The starting design is a 67-residue minibinder that lays two helices against its target, a putative pre-16S rRNA nuclease from Erysipelotrichia.

Target sequence: MATKYLGLDLGMKTLGIAYSDALGFVHGLETLRFDKNQYVVARKHVLKLVEKMGIKNIVLGLPLHMSGKKSDMSDICLRFKDDLLKDNPTLIIEMMDERLSSVTAHKSVSARGMSPQQRKDNVDRIAACIILDTYLRMKG

Starting design: DAELLRLLQESYQPYALDYAQVSPELIKTIAEDPDPNEPDAVLFRAHLAKVREQMAIIERRIRAVLQ

Co-folded model of the target and the binder:
Amino acid sequence: MATKYLGLDLGMKTLGIAYSDALGFVHGLETLRFDKNQYVVARKHVLKLVEKMGIKNIVLGLPLHMSGKKSDMSDICLRFKDDLLKDNPTLIIEMMDERLSSVTAHKSVSARGMSPQQRKDNVDRIAACIILDTYLRMKG
Amino acid sequence: DAELLRLLQESYQPYALDYAQVSPELIKTIAEDPDPNEPDAVLFRAHLAKVREQMAIIERRIRAVLQ
């Protein structure tokens, strides 16, 4: 049986969530919304999912500039990992460089004919799937 | 193997549900978008193709177990 993972795409107001099952197939789970910069809400939600689903392995997207330089959001994601580990030291959290997948191209999408929230909900959930699927394929 | 069949069916169901529920909405969104190369349309087509691919893989494995 394959180790199960959570895949996370953290934004300033949303958390896209995916998981992998016992056979290694990746599924979109949900998009969590929270008030801008309220990352403690996202962190508490992840900790609840870890307990509920019995999953301790996490892949968290790392949104670097295409040059490889850190962005403000990449610093936020690294702190999110550290804070998760402070709250639950048994977690195994891997960062996935988002430049290694198509997720960066998709995140540059502008909303046409849909509300920003409708587009963001779908984009983030799908982005989390792409991040997790890419990581699992590279890990082999 | 009954356990493998159960796991395959459990993995298949979320994809089947996504395909049934998201496919009509994705198709409508694409049809209403005047630019078929718009990044949202590209993303959703790629996602739908991935879902179809995973379903086909699981279906083949189910058939192999039931053989």

The binder's first helix runs along the target's strand and loop residues from Asp21 to His27. Its second helix crosses a helical face that includes target Arg119, Ile126 and Asp133, then reaches target Phe25. All structures and outcomes here are computed predictions, not measurements. Each round mutates the incumbent, the best binder so far.

## Round 1: p.Lys50Tyr

Relative to the starting design, p.Lys50Tyr is likely beneficial for binding. In the second helix, Lys50 forms a salt bridge with target Asp133 but sits near the positive target Arg137. Tyrosine rests against Asp133 and hydrogen-bonds to it, plausibly keeping that partner while removing the repulsion. This variant becomes the incumbent.

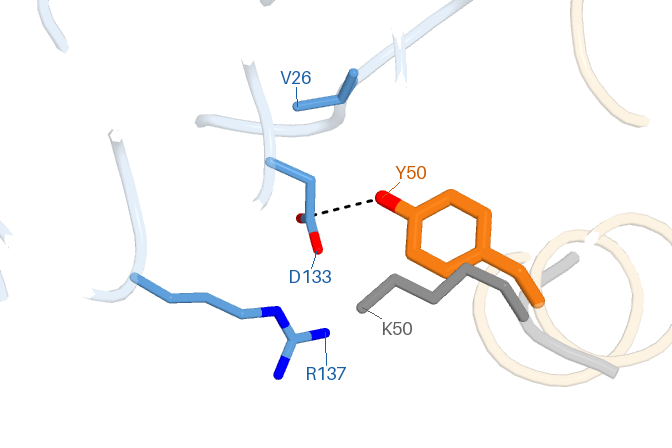
Close-up of p.Lys50Tyr, with the old side chain gray, the new one orange, and target Val26, Asp133 and Arg137 blue. These views use one predicted model apiece and draw its polar contacts as dashes; only those that persist from model to model count as bonds in the text.

## Round 2: p.Leu43Ser

Predicted binding after p.Leu43Ser moves downward from the incumbent's. Leu43, in the second helix, nestles against target His106, Val123 and Ile126, whereas small, polar serine finds no lasting contact. The binder shifts and loses its salt bridges to target Arg119, suggesting that nonpolar bulk here steadies neighboring interactions.

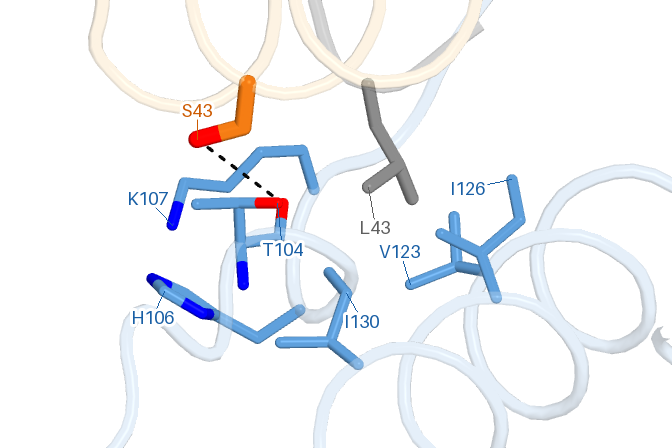
The site of p.Leu43Ser, with target residues including His106, Val123 and Ile126.

## Round 3: p.Leu8Tyr and p.Phe44Asp

Carrying p.Leu8Tyr and p.Phe44Asp, the binder is predicted to bind far more weakly than the incumbent. In the first helix, Tyr8 keeps leucine's contact with target Leu23 and adds Phe25. In the second, Phe44 lies against target Val123 and Ile126 in the incumbent, but Asp44 only grazes Met114. The binder shifts, breaking its salt bridges to target Arg119. Putting charge beside a nonpolar patch is the likelier cause, though neither mutation is tested alone.

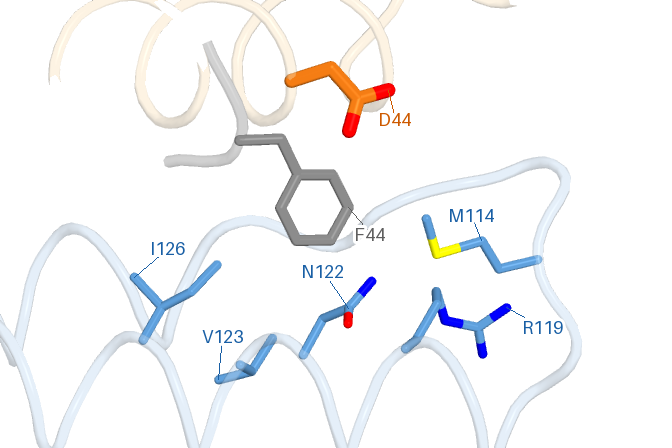
The site of p.Phe44Asp, with target Met114, Arg119, Asn122, Val123 and Ile126.

## Round 4: p.Asp33Tyr and p.His47Phe

Together, p.Asp33Tyr and p.His47Phe are likely very detrimental to binding. In the incumbent, loop residue Asp33 brushes target Arg119, and second-helix His47 leans on target Ile126. The variant cannot be placed reliably, so its contacts offer no explanation.

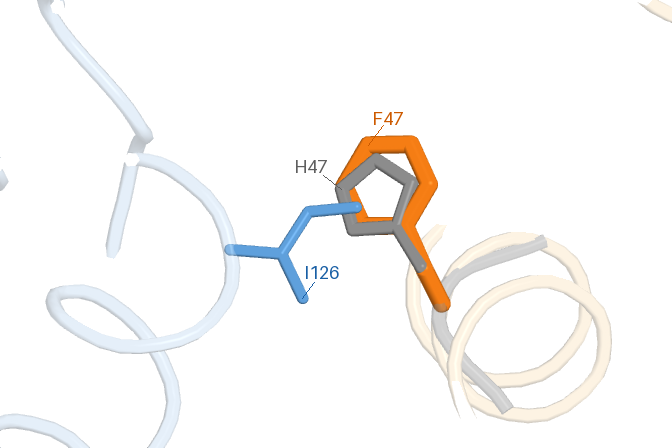
The p.His47Phe variant overlaid on the incumbent's pose, beside target Ile126.

## Round 5: p.Glu25Asp and p.Gln54Lys

Modelled binding falls below the incumbent's after p.Glu25Asp and p.Gln54Lys. Shortening first-helix Glu25 removes a marginal contact with target Gln118. Second-helix Lys54 keeps glutamine's contact with target Phe25 but brings positive charge near Arg137. Repulsion would fit round 1, although the paired mutation prevents a firm assignment.

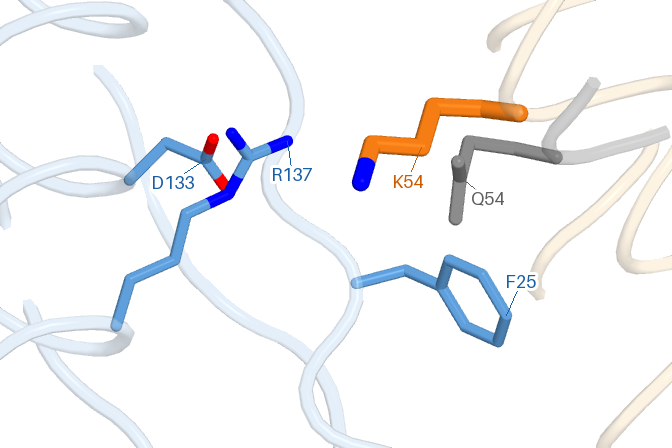
The site of p.Gln54Lys, with target Phe25, Asp133 and Arg137.

## Round 6: p.Leu26Arg and p.Gln54Lys

With p.Leu26Arg and p.Gln54Lys, the computed interaction is far weaker than the incumbent's. Beforehand, first-helix Leu26 touches target Asn122 and Gln54 touches target Phe25; afterward, no dependable placement emerges. The drop exceeds that of round 5, which shares Lys54, so Arg26 may add a penalty near an already positive target helix.

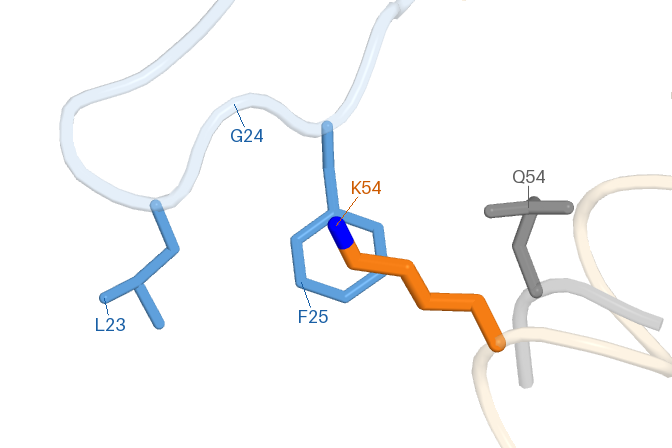
The p.Gln54Lys variant overlaid on the incumbent's pose, with target Leu23, Gly24 and Phe25.

## Round 7: p.Ser11Tyr

Against the incumbent, p.Ser11Tyr is expected to harm binding greatly. Ser11, in the first helix, hydrogen-bonds to target Asp21 and sits against Phe25. The variant's position is uncertain, but a reasonable inference is that an aromatic ring cannot fit where serine does.

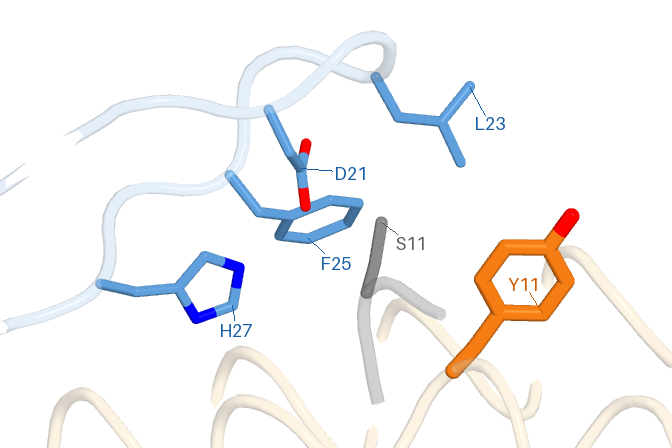
The p.Ser11Tyr variant overlaid on the incumbent's pose, with target Asp21, Leu23, Phe25 and His27.

## Round 8: p.Leu26Asn and p.Tyr50Glu

Predicted binding moves sharply downward after p.Leu26Asn and p.Tyr50Glu. The mutations replace side chains that meet target Asn122 and Asp133, respectively, and leave no trustworthy arrangement. Glutamate probably repels Asp133, but losing Leu26, as in round 6, could also matter.

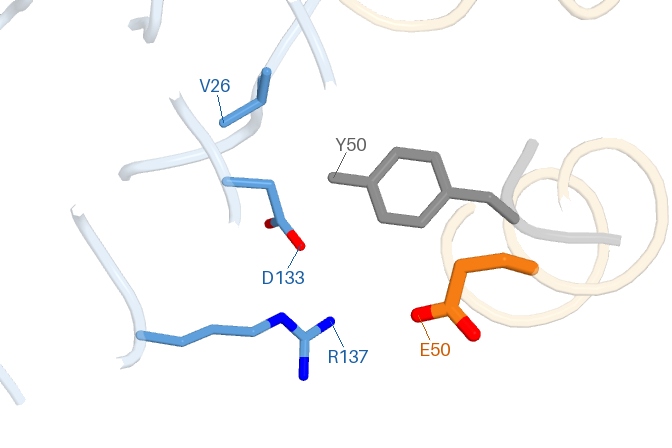
The p.Tyr50Glu variant overlaid on the incumbent's pose, with target Val26, Asp133 and Arg137.

## Round 9: p.Gln13Ala and p.Tyr50Lys

Carrying p.Gln13Ala and p.Tyr50Lys, the binder forms a far weaker modelled interaction than the incumbent, with no reliable placement. Restoring lysine gives up tyrosine's contact with target Asp133 and may revive the repulsion from Arg137. Yet the starting design docks with Lys50, and first-helix Gln13 has no consistent target partner, so contacts do not fully explain the loss.

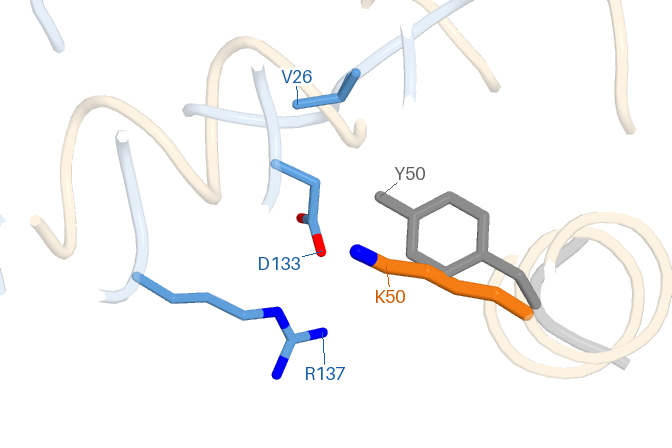
The p.Tyr50Lys variant overlaid on the incumbent's pose, with target Val26, Asp133 and Arg137.

## Round 10: p.Pro14Ile and p.Pro24Ala

Relative to the incumbent, p.Pro14Ile and p.Pro24Ala are likely highly beneficial for binding. Ile14 meets target His27 as proline did, and position 24 still lacks a regular target contact. Elsewhere, binder Leu4 reaches target Leu23, while binder Ser11 and Gln21 gain hydrogen bonds to target His27 and Asn122, respectively. Binder Ser11 and Gln54 lose contact with target Phe25.

Proline lacks the backbone amide hydrogen that helices use for bonding, so replacing both may let the first helix seat better. Neither mutation can take sole credit. Both join Tyr50 in the new incumbent.

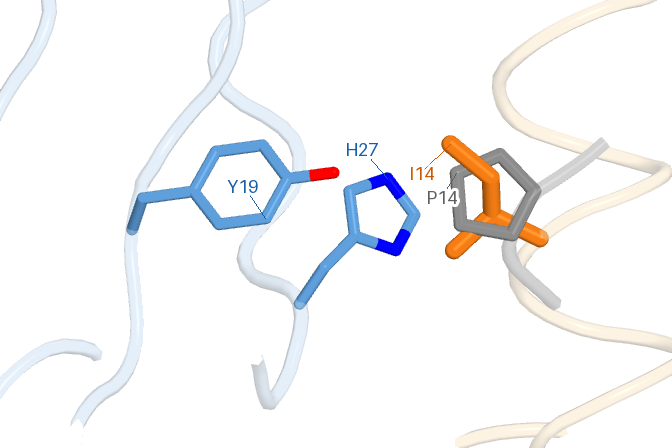
The site of p.Pro14Ile, with target Tyr19 and His27.

## Round 11: p.Val22Leu and p.Gln54Met

Computed binding moves neither clearly up nor down after p.Val22Leu and p.Gln54Met. First-helix Leu22 retains valine's contact with target Ile126 and adds Asn122. Met54 settles against target Phe25, which glutamine now only skims. The added contact brings no evident advantage, and the incumbent stays.

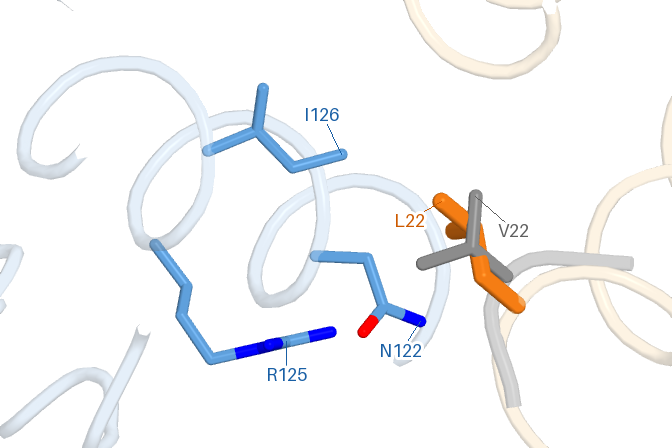
The site of p.Val22Leu, with target Asn122, Arg125 and Ile126.

## Round 12: p.Ile58Ser

With p.Ile58Ser, the predicted interaction roughly matches the incumbent's. Either side chain touches target Phe25 from late in the second helix. Binder Leu8 and Ser11 gain contact with that ring, while Ser11 loses its hydrogen bond to target Asp21. These changes may offset one another, and the mutation is not kept.

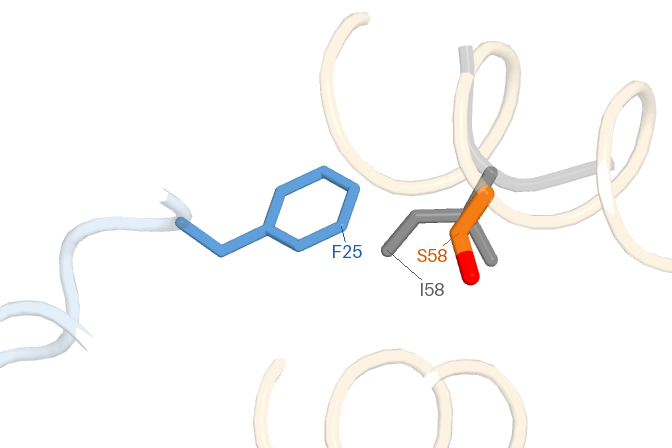
The site of p.Ile58Ser, with target Phe25.

## Round 13: p.Tyr15Asp

The mutation p.Tyr15Asp is likely severely detrimental to binding. First-helix Tyr15 covers target Phe25, Val26 and His27 and hydrogen-bonds to the Val26 backbone. With aspartate, the binder finds no credible seat, presumably because a short, charged side chain supplies neither the ring's surface nor its reach.

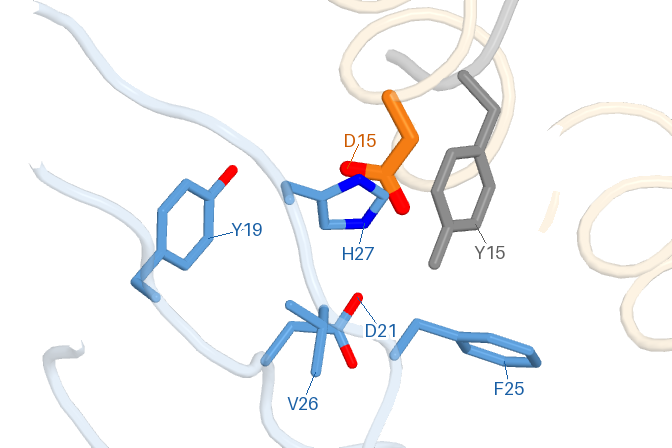
The p.Tyr15Asp variant overlaid on the incumbent's pose, with target residues including Phe25, Val26 and His27.

## Round 14: p.Tyr15Trp and p.Lys28Arg

Modelled binding moves downward from the incumbent's after p.Tyr15Trp and p.Lys28Arg. Trp15 preserves the backbone hydrogen bond and adds one to target His27, but no longer rests against target Val26. First-helix position 28 only brushes target Gln118 with either residue. Binder Glu38 loses its salt bridge to target Arg119, and binder Ile57 leaves target Phe25. The larger ring may disturb the fit, though its effect is not isolated.

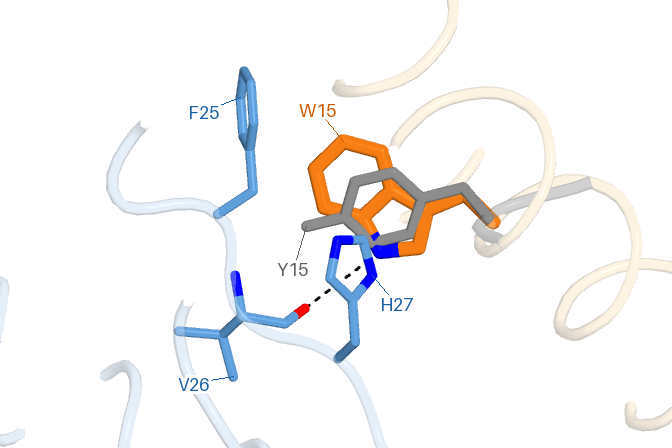
The site of p.Tyr15Trp, with target Phe25, Val26 and His27.

## Round 15: p.Leu43Phe

Carrying p.Leu43Phe, the binder is expected to bind about as well as the incumbent. Phenylalanine keeps leucine's partners and extends to target Ala127 and Ile130. Meanwhile, target Arg119 trades salt bridges with binder Glu38 and Asp40 for a bridge to Glu25 and a hydrogen bond to Thr29. Gains and losses seem to balance, and Leu43 stays.

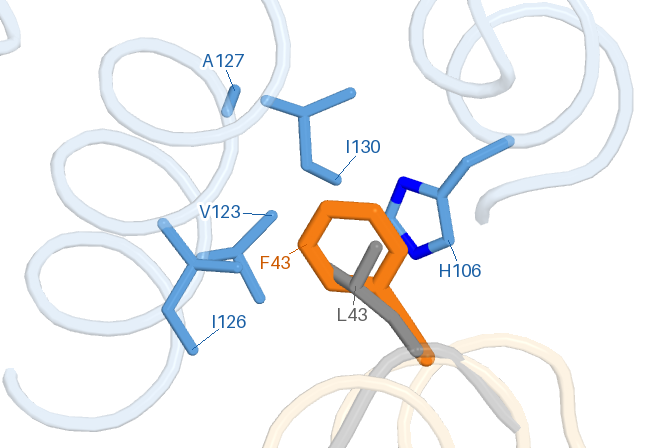
The site of p.Leu43Phe, with target His106, Val123, Ile126, Ala127 and Ile130.

## Round 16: p.Leu7Ala

Relative to the incumbent, p.Leu7Ala is likely neutral for binding. Early in the first helix, alanine still touches target Leu23 but gives up leucine's contact with Met1, which apparently contributes little. The incumbent is unchanged.

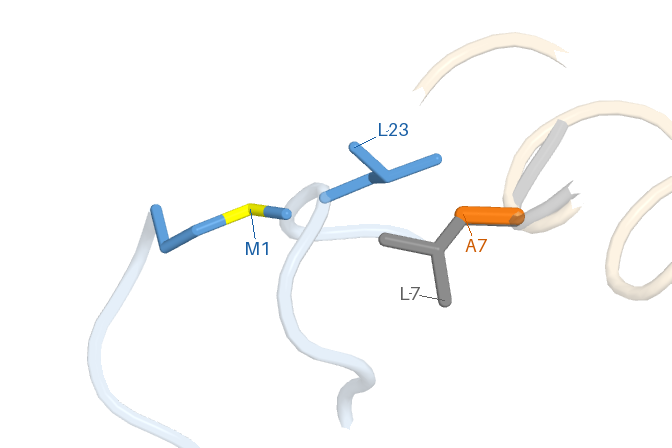
The site of p.Leu7Ala, with target Met1 and Leu23.

## The resulting design

The best design carries p.Pro14Ile, p.Pro24Ala and p.Lys50Tyr. It is predicted to bind far better than the start, with a confidently modelled interface.

Final design: DAELLRLLQESYQIYALDYAQVSAELIKTIAEDPDPNEPDAVLFRAHLAYVREQMAIIERRIRAVLQ

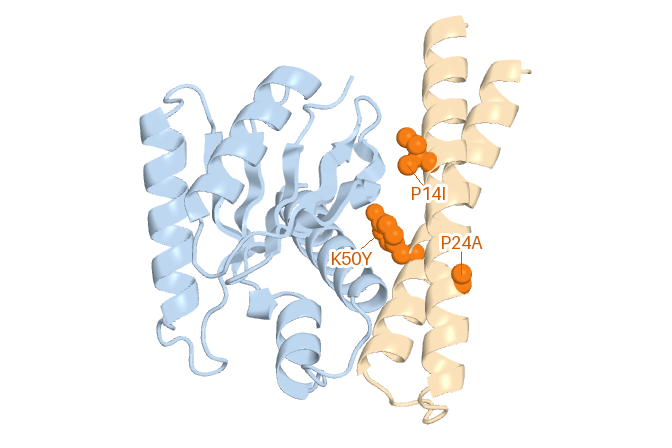
The final complex, with the target pale blue, the binder pale orange, and binder Ile14, Ala24 and Tyr50 as orange spheres.

Along the target's Asp21 to His27 stretch, the predictions favor a small hydrogen-bonding serine at binder position 11 and tyrosine at 15, on a helix with Ile14 and Ala24 in place of prolines. Against target Val123 and Ile126, they favor leucine or phenylalanine at binder position 43, with acidic residues nearby to meet target Arg119. Opposite target Asp133 and Arg137, they prefer uncharged tyrosine at binder position 50. Binder Leu26, Phe44 and His47 also look worth keeping, although that evidence comes from paired mutations, while positions 7 and 58 tolerate smaller side chains.

The predictions argue against bulk at binder position 11, aspartate at 15 and a small polar residue at 43. More tentatively, they disfavor tryptophan at 15, charge at 44 or 50, and lysine at 54.